The target is the ferric uptake regulation protein from Termititenax.

Target sequence, numbered from 1: MHKTHNNSKQRKAVLEAIRSTDTHPSVRWIHEQVKTKLPGISLGTIYRNIKVCREEGSVVSVGVVNNEERFDGIVEPHPHAVCTKCGRIIDIDDLPEAENIHLSGFTVDKRRTVFYGTCVQCCRAGKNLLAQFGRLRKGFSHN

Starting nanobody, numbered sequentially from 1: QVQLQESGGGLVQAGGSLRLSCAASGNISSFKRIGWYRQAPGKEREFVAAIILKTSRIYADSVKGRFTISRDNAKNTVYLQMNSLKPEDTAVYYCASVSLGYWGQGTQVTVSS

Predicted structure:
């Protein structure tokens, strides 16, 4: 049985799902997206197709966030920022160009730059909570 | 810090065309991903089209062959050319870089039969 056409369709759908968003999706999210086009596709099939996409150089892993591996369809090296509050992963494109690194006795094949912190949305959520908390002040003053 | 402003929406007959524009206050050529999303009343926002890096363009299946995304770096503007419009294309269209949290205010597109 020749499966080349079905594999190409599945792999194309997986790659398109990854490239349709800039959120750096997980396997679970990719599965839900691909199911809308290919009902009955298993989570295991999504995982196997992601593995092939990585081997072919069309997808890269950007790491594990909240126990889920996250993926990127932009394979050219670029920095990322991870929000430790909500798990959002952001592409960074406003850093100075990195110098080439030469290490004696070592050939560098790749470099990955990742920042960890708090995104603007989560910073605003924290400010809103502090404002609400401030309105619920309890003091010892008697007026 | 970056503001995105859509324009070019309106009322159009089925089969007609519209060209949406997204003007940015920052340099759009530095965005790794920028695209268009749409939301019909009572539905979730859905992906329409995006430019990835400098040259790659991707489209939702529902618009492939009818819509074309492009970018003019000199004008700092992203375009969505919409041809062969259908009533199902009726929605508010947003220009966005989703992971950065930059969204335009949206422009209404209404396609009448």
């Amino acid at each position: 049985m020749h499966k080349t056409h079905n594999n190409s369709k599945q792999r194309k759908a997986v790659l398109e799902a990854i490239r349709s968003t800039d959120t750096h999706p997980s396997v679970r999210w990719i599965h839900e997206q691909v199911k809308t086009k290919l009902p009955g596709i298993s989570l295991g099939t999504i995982y196997r197709n992601i593995k092939v996409c990585r081997e072919e150089g069309s997808v890269v892993s950007v790491g594990v966030v909240n126990n889920e591996e996250r993926f990127d369809g932009i394979v050219e090296p670029h920095p990322h920022a991870v929000c430790t509050k909500c798990g959002r992963i952001i592409d960074i494109d406003d850093l100075p160009e990195a110098e080439n690194i030469h290490l004696s006795g070592f050939t560098v094949d790749k470099r990955r730059t990742v920042f960890y912190g708090t995104c603007v949305q989560c910073c605003r959520a924290g400010k809103n909570l502090l404002a609400q908390f401030g309105r619920l002040r309890k003091g010892f003053s008697h007026n | 810090q970056v503001q995105l402003q859509e324009s070019g929406g309106g009322l159009v007959q089925a089969g007609g065309s519209l060209r949406l524009s997204c003007a940015a206050s920052g340099n759009i050529s530095s965005f790794k991903r920028i695209g268009w999303y749409r939301q019909a009343p009572g539905k979730e926002r859905e992906f329409v089209a995006a430019i990835i890096l400098k040259t790659s363009r991707i489209y939702a299946d529902s618009v492939k062959g009818r819509f074309t995304i492009s970018r003019d770096n000199a004008k700092n503007t992203v375009y969505l050319q919409m041809n062969s419009l259908k009533p199902e294309d009726t929605a508010v269209y947003y220009c966005a870089s989703v992971s950065l949290g930059y969204w335009g205010q949206g422009t209404q597109v209404t396609v009448s039969s």

The effects on binding described here, like the structures themselves, were estimated by computer modelling and not measured in the laboratory.

The first candidate carries three mutations to the starting nanobody: S30T in CDR1, L53F in CDR2 and S99R in CDR3. Together they are predicted to strongly destabilize the complex, and the start remains the running best. In the start, S99 hydrogen-bonds to the target's D22 through both backbone and side chain, L53 packs on the target's I74 and E76, and S30 only grazes D93. The model settles on no clear interface for the candidate, so its new contacts cannot be described. Arginine may simply be too large for the place that S99 fills.

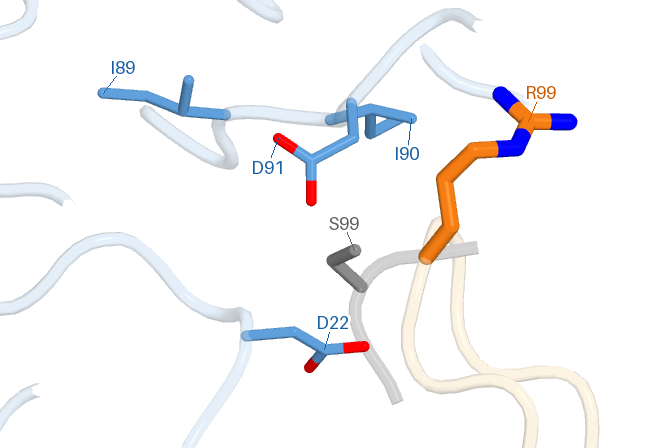
Close-up of the S99R mutation laid onto the earlier pose, near the target's D22, I89, I90 and D91, with the old side chain in gray, the new one in orange and the target's residues in blue. Each close-up shows one of several predicted models, with close polar atoms joined by dashes; the text counts only contacts that most of the models share.

The next candidate pairs L53F with G101Y, the latter in CDR3. This pair, too, is predicted to strongly destabilize the complex, leaving the start in place. L53 gives up its known packing on the target's I74 and E76, while G101 has only a light touch on Q121 to lose. Again no reliable interface emerges. Both mutations add an aromatic ring, and one or both may be too bulky, though the pair cannot be separated.

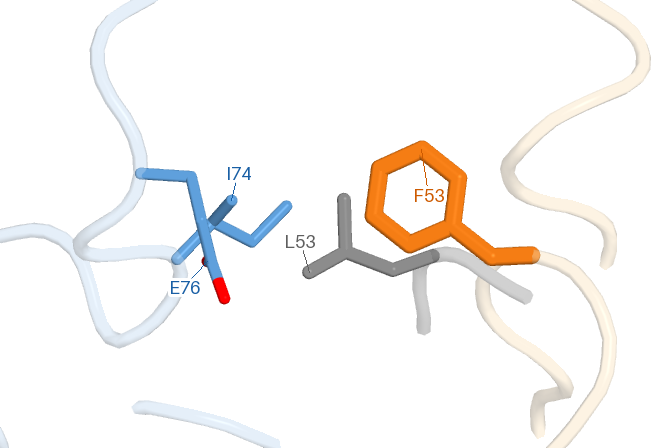
Close-up of the L53F mutation laid onto the earlier pose, near the target's I74 and E76.

F31I and R33W in CDR1 join K54G in CDR2 in the following candidate, which is predicted to stabilize the complex and becomes the running best. R33 had formed salt bridges with the target's D72 and D91, and its side chain had hydrogen-bonded to the backbone of T21. W33 gives these up, packs on S20, T21, D22 and I74, and hydrogen-bonds through its side chain to the backbone of R19. I31 loses a slight contact with D93, and position 54 touches nothing before or after. The broad aromatic surface of W33 plausibly outweighs the lost charge pairing, although the three mutations were not tested apart.

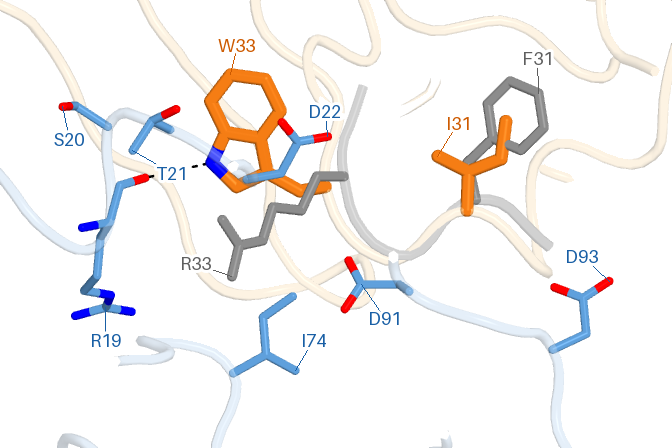
Close-up of the R33W and F31I mutations, with the target's R19, S20, T21, D22, I74, D91 and D93.

From this running best, K32R, W33F and L100N are made together. The candidate is predicted to destabilize the complex and is not carried forward. R32 gains a salt bridge and a backbone hydrogen bond to the target's D93. F33, however, loses W33's hydrogen bond to R19 and its packing on I74, and N100 trades L100's packing on I90 for a backbone hydrogen bond to Q121. A likely reason is the loss of nonpolar and aromatic surface, which the new charge pairing does not repay.

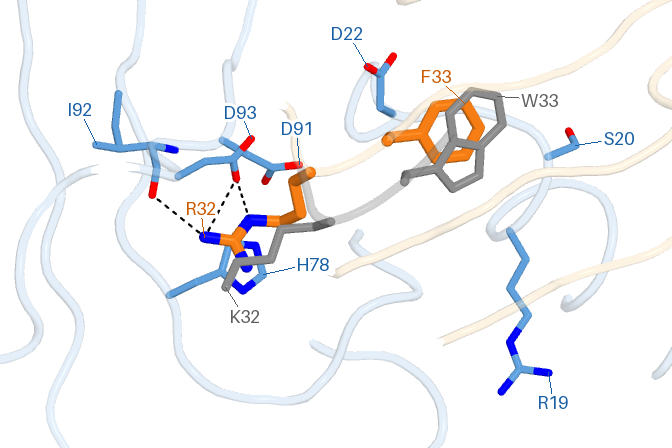
Close-up of the K32R and W33F mutations, with the target's R19, S20, D22, H78, D91, I92 and D93.

Three CDR3 mutations come next: S97H, V98H and L100F. They are predicted to destabilize the complex, so the running best stands. S97 loses its hydrogen bond to the target's D22. H98 keeps the backbone hydrogen bond to D22 but packs on I90 and D91 instead of T23, while F100 leaves I90 for T23 and R88. The binder shifts on the target, and S99 no longer packs on D22. Three larger side chains in one short loop may be more than the site can hold.

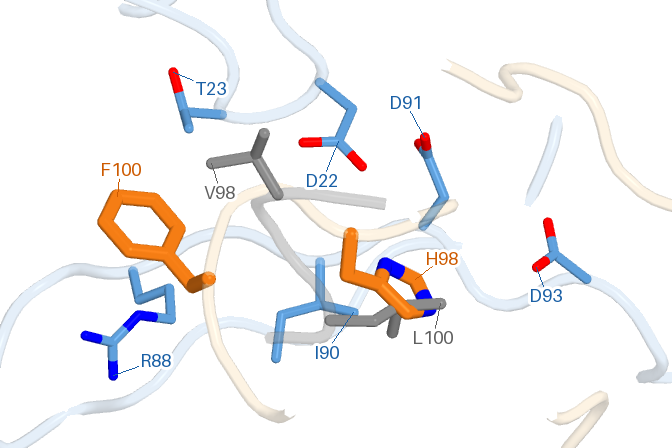
Close-up of the V98H and L100F mutations, with the target's D22, T23, R88, I90, D91 and D93.

V98F and S99A form another CDR3 pair, predicted to strongly destabilize the complex; the running best is unchanged. Before mutation, both residues make backbone hydrogen bonds to the target's D22 and pack on T23, and the side chain of S99 adds its own hydrogen bond to D22. Afterwards the model gives no dependable interface. The large ring of F98 is a plausible culprit, but this candidate alone cannot clear S99A.

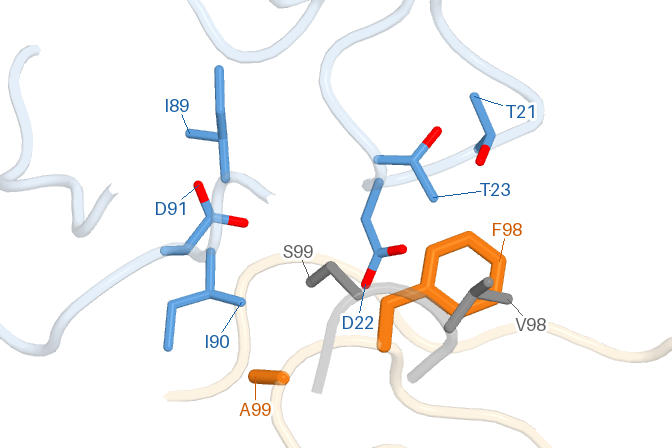
Close-up of the S99A and V98F mutations laid onto the earlier pose, near the target's T21, D22, T23, I89, I90 and D91.

With I52L and V98I, one greasy side chain replaces another in CDR2 and in CDR3. Even so, the candidate is predicted to strongly destabilize the complex and is dropped. I52 packs on the target's I74, and V98 packs on T23 beside its backbone hydrogen bond to D22. No trustworthy interface is modelled for the new pair, and the old contacts do not explain so large an effect from such mild changes.

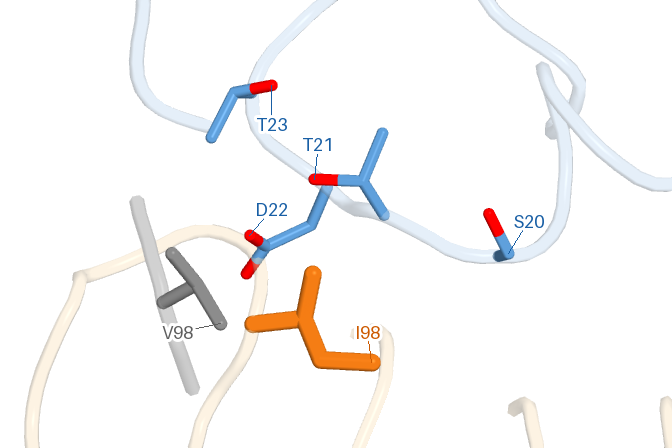
Close-up of the V98I mutation laid onto the earlier pose, near the target's S20, T21, D22 and T23.

S30Y, L53A and S56F are then combined, and the candidate is predicted to leave the stability of the complex essentially unchanged. It does not replace the running best. Y30 now packs on the target's D93, which S30 only brushed, whereas A53 loses all of L53's packing on I74 and E76. Position 56 has no steady contact in either form. The gain at 30 may offset the loss at 53.

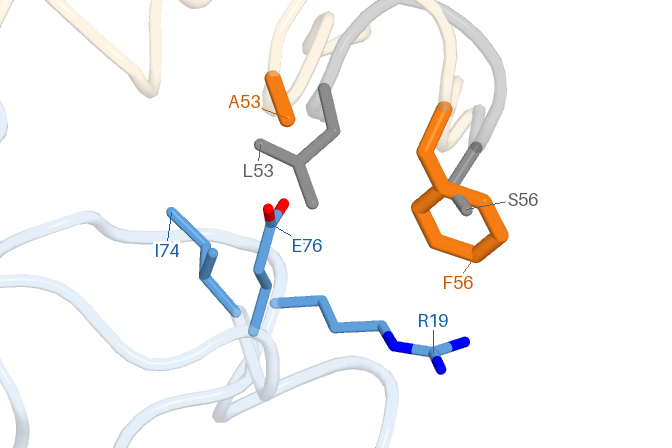
Close-up of the L53A and S56F mutations, with the target's R19, I74 and E76.

L53F returns, now beside L100A, in a candidate predicted to strongly destabilize the complex. The running best holds. L53 packs on the target's I74 and E76 and L100 on I90, but the mutant yields no clear interface to compare. Alanine is probably too short to replace leucine's cover over I90, although F53 may share the blame.

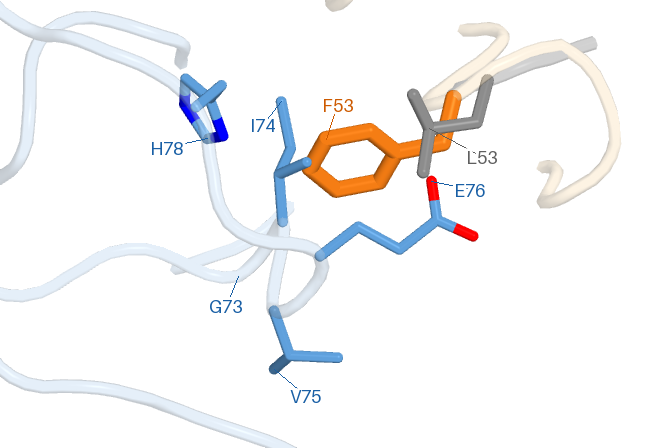
Close-up of the L53F mutation laid onto the earlier pose, near the target's G73, I74, V75, E76 and H78.

S56G and S99R make up the next candidate, which is predicted to strongly destabilize the complex and is set aside. S56 has no steady contact with the target, whereas S99 hydrogen-bonds to D22 through backbone and side chain and packs on D22 and T23. The interface is again unresolved. Suspicion falls more on the bulk of R99 than on G56, but the pair does not prove it.

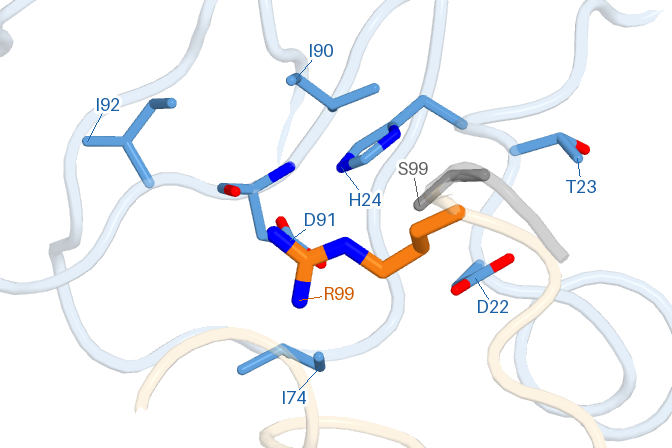
Close-up of the S99R mutation laid onto the earlier pose, near the target's D22, T23, H24, I74, I90, D91 and I92.

K32R and W33F reappear, this time with V98P. The predicted stability of the complex hardly moves, and the running best stays. R32 packs on the target's D91 but no longer on H78; F33 keeps only T21 and D22; P98 loses its backbone hydrogen bond to D22 and sits lightly against T21, D22 and T23. S97 also loses its hydrogen bond to D22, while Q1 gains one to R124. On contacts alone a decline might be expected, so they do not account for the result.

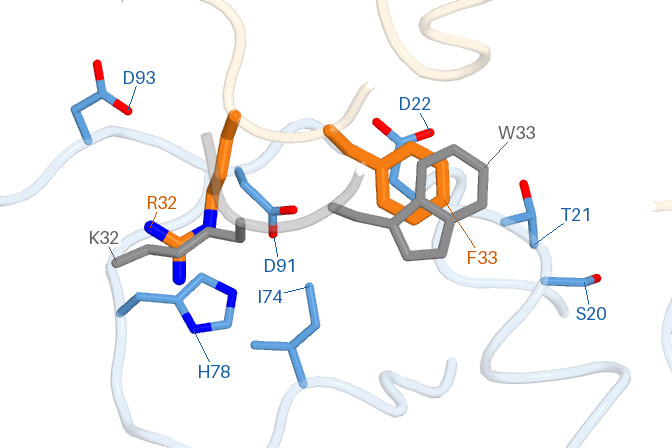
Close-up of the W33F and K32R mutations, with the target's S20, T21, D22, I74, H78, D91 and D93.

L53K is joined by S99A, and the candidate is predicted to stabilize the complex. It becomes the running best. K53 leaves the target's I74 and E76 and packs on D93. A99 loses the side-chain hydrogen bond to D22 but keeps the backbone one, adds another to R88, and still packs on D22 and T23. Lysine's positive charge probably suits the acidic D93, though S99A may contribute as well.

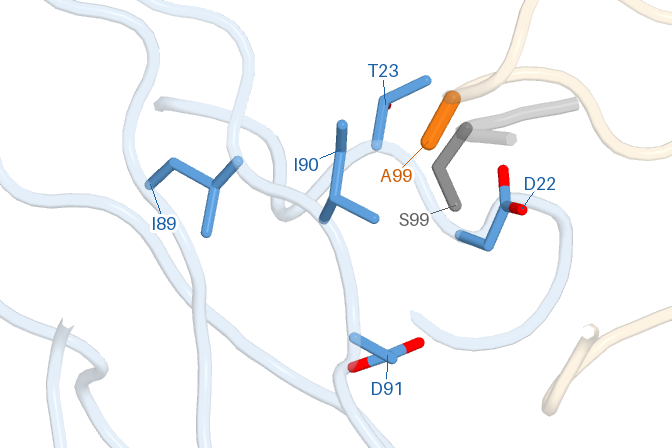
Close-up of the S99A mutation, with the target's D22, T23, I89, I90 and D91.

On this background, I52T, S97T and L100F are predicted to strongly destabilize the complex, and the candidate is rejected. I52 had packed on the target's I74, S97 had hydrogen-bonded to D22, and L100 had packed on I90 with a backbone hydrogen bond to Q121. The model finds no settled interface for the mutant. Phenylalanine's rigid ring may fit poorly over I90, but the three mutations cannot be told apart.

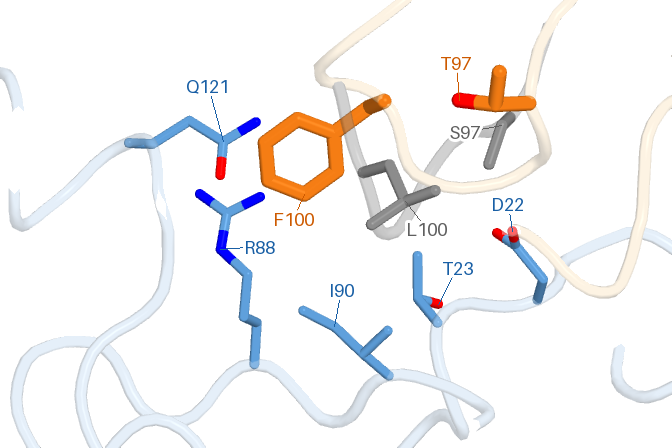
Close-up of the L100F and S97T mutations laid onto the earlier pose, near the target's D22, T23, R88, I90 and Q121.

I52V and V98P together are predicted to stabilize the complex, giving a new running best. The contacts point the other way: V52 loses its steady packing on the target's I74, and P98 swaps a backbone hydrogen bond to D22 for light touches on T21, D22 and T23. Elsewhere, K32 leaves I74, I58 leaves R19, and S97 loses its hydrogen bond to D22. Nothing in the contacts explains the gain.

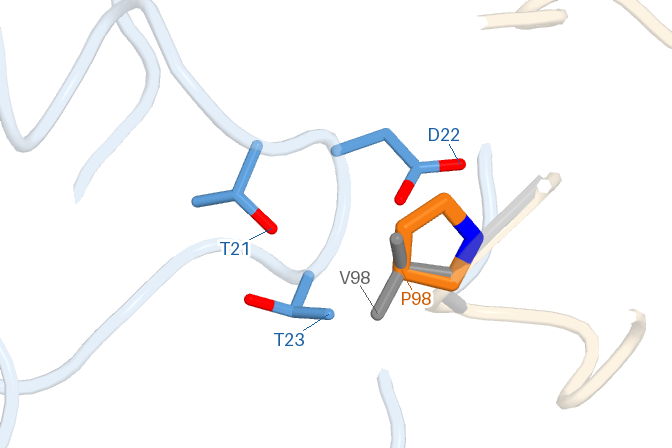
Close-up of the V98P mutation, with the target's T21, D22 and T23.

K32R, R57P in CDR2 and L100R follow. The candidate is predicted to stabilize the complex and replaces the running best. R32 packs on the target's H78, D91 and D93 just as K32 did, and position 57 has no steady contact before or after. R100 keeps L100's packing on I90 and backbone hydrogen bond to Q121, and its side chain adds a hydrogen bond to the backbone of D91. V52 and I58 also regain I74 and R19. Arginine's long, polar side chain may serve both the greasy and the polar surface here.

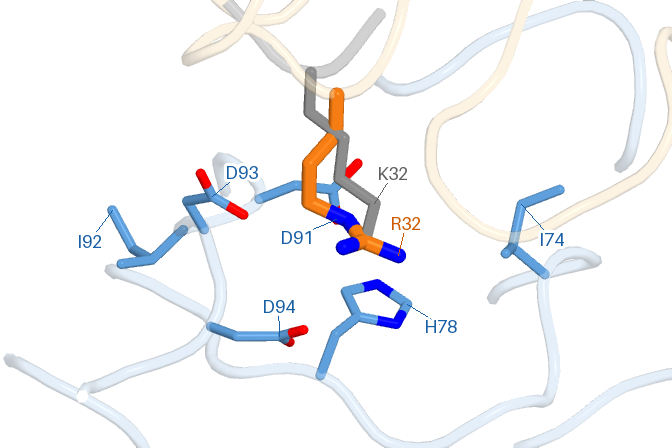
Close-up of the K32R mutation, with the target's I74, H78, D91, I92, D93 and D94.

P98Y and G101V are predicted to strongly destabilize the complex, and the candidate is discarded. Y98 makes a backbone hydrogen bond to the target's D22, and V101 packs on Q121 where G101 had only brushed it. Yet the binder shifts: R32 leaves D91 and D93 for I74, and K53 leaves D93 for a salt bridge with E76. The added bulk in CDR3 may cause this displacement.

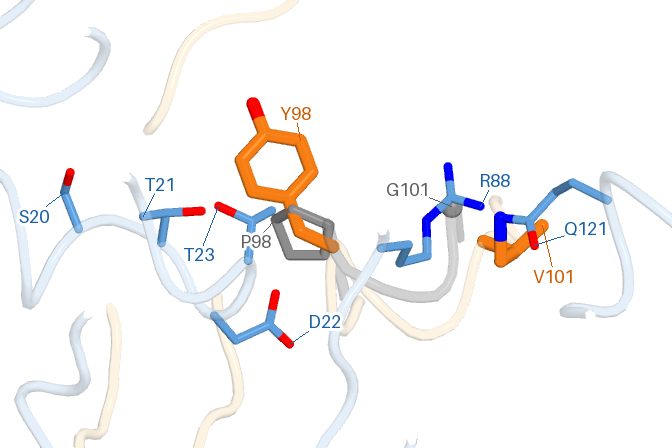
Close-up of the P98Y and G101V mutations, with the target's S20, T21, D22, T23, R88 and Q121.

R32T and A99R are likewise predicted to strongly destabilize the complex, so the running best is kept. R99 gains salt bridges with the target's D72 and D91 and side-chain hydrogen bonds to the backbones of D22 and T23, but loses A99's packing on I90. T32 hydrogen-bonds to D91. The binder shifts again, with F47 losing S20 and K53 losing D93. R99's size may force the shift, at a cost that its new charge pairs do not cover.

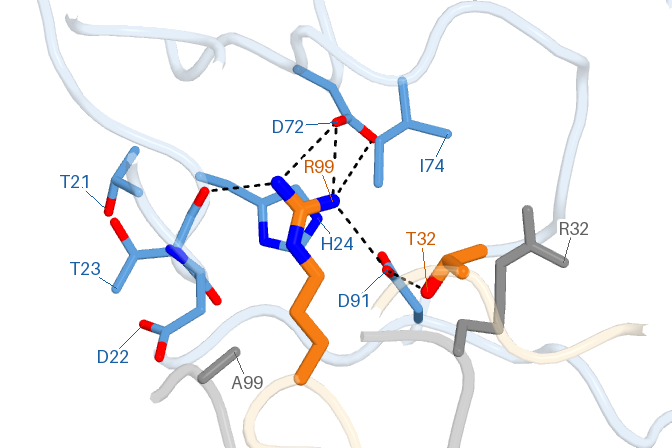
Close-up of the A99R and R32T mutations, with the target's T21, D22, T23, H24, D72, I74 and D91.

W33F, T55D in CDR2 and A99S are predicted to destabilize the complex, and the candidate is not carried forward. F33 drops W33's packing on the target's S20 and I74, and D55 loses a faint contact with I74 and E76. S99 keeps every contact of A99 and adds a hydrogen bond to D22. The smaller ring at 33 is a reasonable explanation, with T55D a possible accomplice.

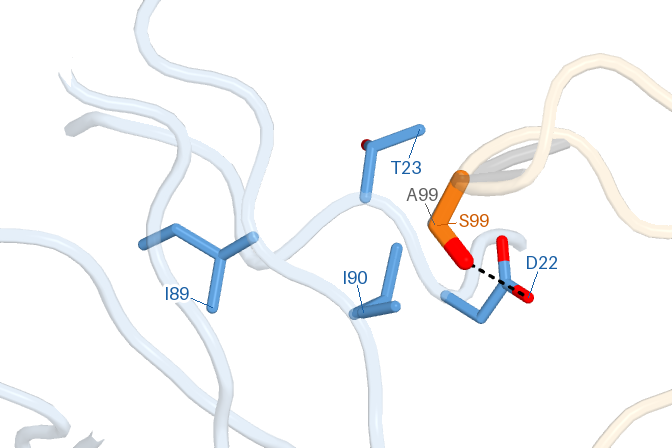
Close-up of the A99S mutation, with the target's D22, T23, I89 and I90.

The overall best is therefore the candidate that brought in K32R, R57P and L100R, predicted to be far more stable in complex than the start.

Final sequence: QVQLQESGGGLVQAGGSLRLSCAASGNISSIRWIGWYRQAPGKEREFVAAIVKGTSPIYADSVKGRFTISRDNAKNTVYLQMNSLKPEDTAVYYCASPARGYWGQGTQVTVSS

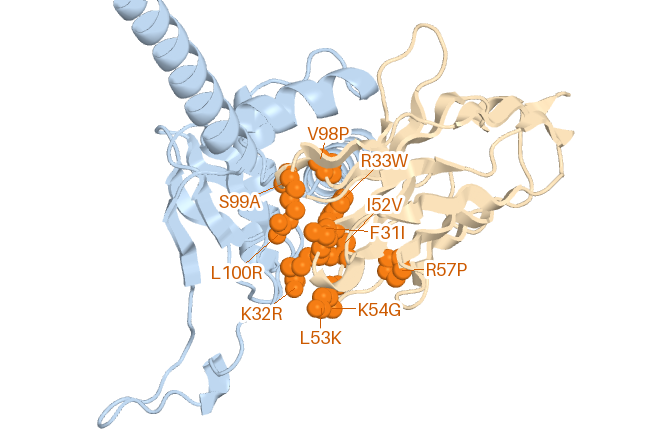
The whole final complex, with the target in pale blue, the binder in pale orange and the side chains that differ from the start as orange spheres.

The predictions favor a binder that sets a broad aromatic residue at 33 against the target's S20, T21, D22 and I74. W33 serves here, and F33 never improves a candidate. Around the target's acidic D91 and D93, positive side chains at 32 and 53 look suitable, although K32R has mixed outcomes in different company. F53 fails in all three of its combinations. Position 100 favors a long side chain that covers I90 and also offers polar contact, as R100 does; N, F and A all accompany losses. Position 99 favors a small residue whose backbone reaches D22, and R99 fails each time it appears. Larger residues at 98 also accompany losses, while P98 is tolerated or better. G101 is best left alone on present evidence, and V52 is acceptable against I74. Most of these lessons come from combined mutations and remain tentative. The clearest caution is against bulk in CDR3 at 98, 99 and 101, even when it brings new hydrogen bonds or salt bridges.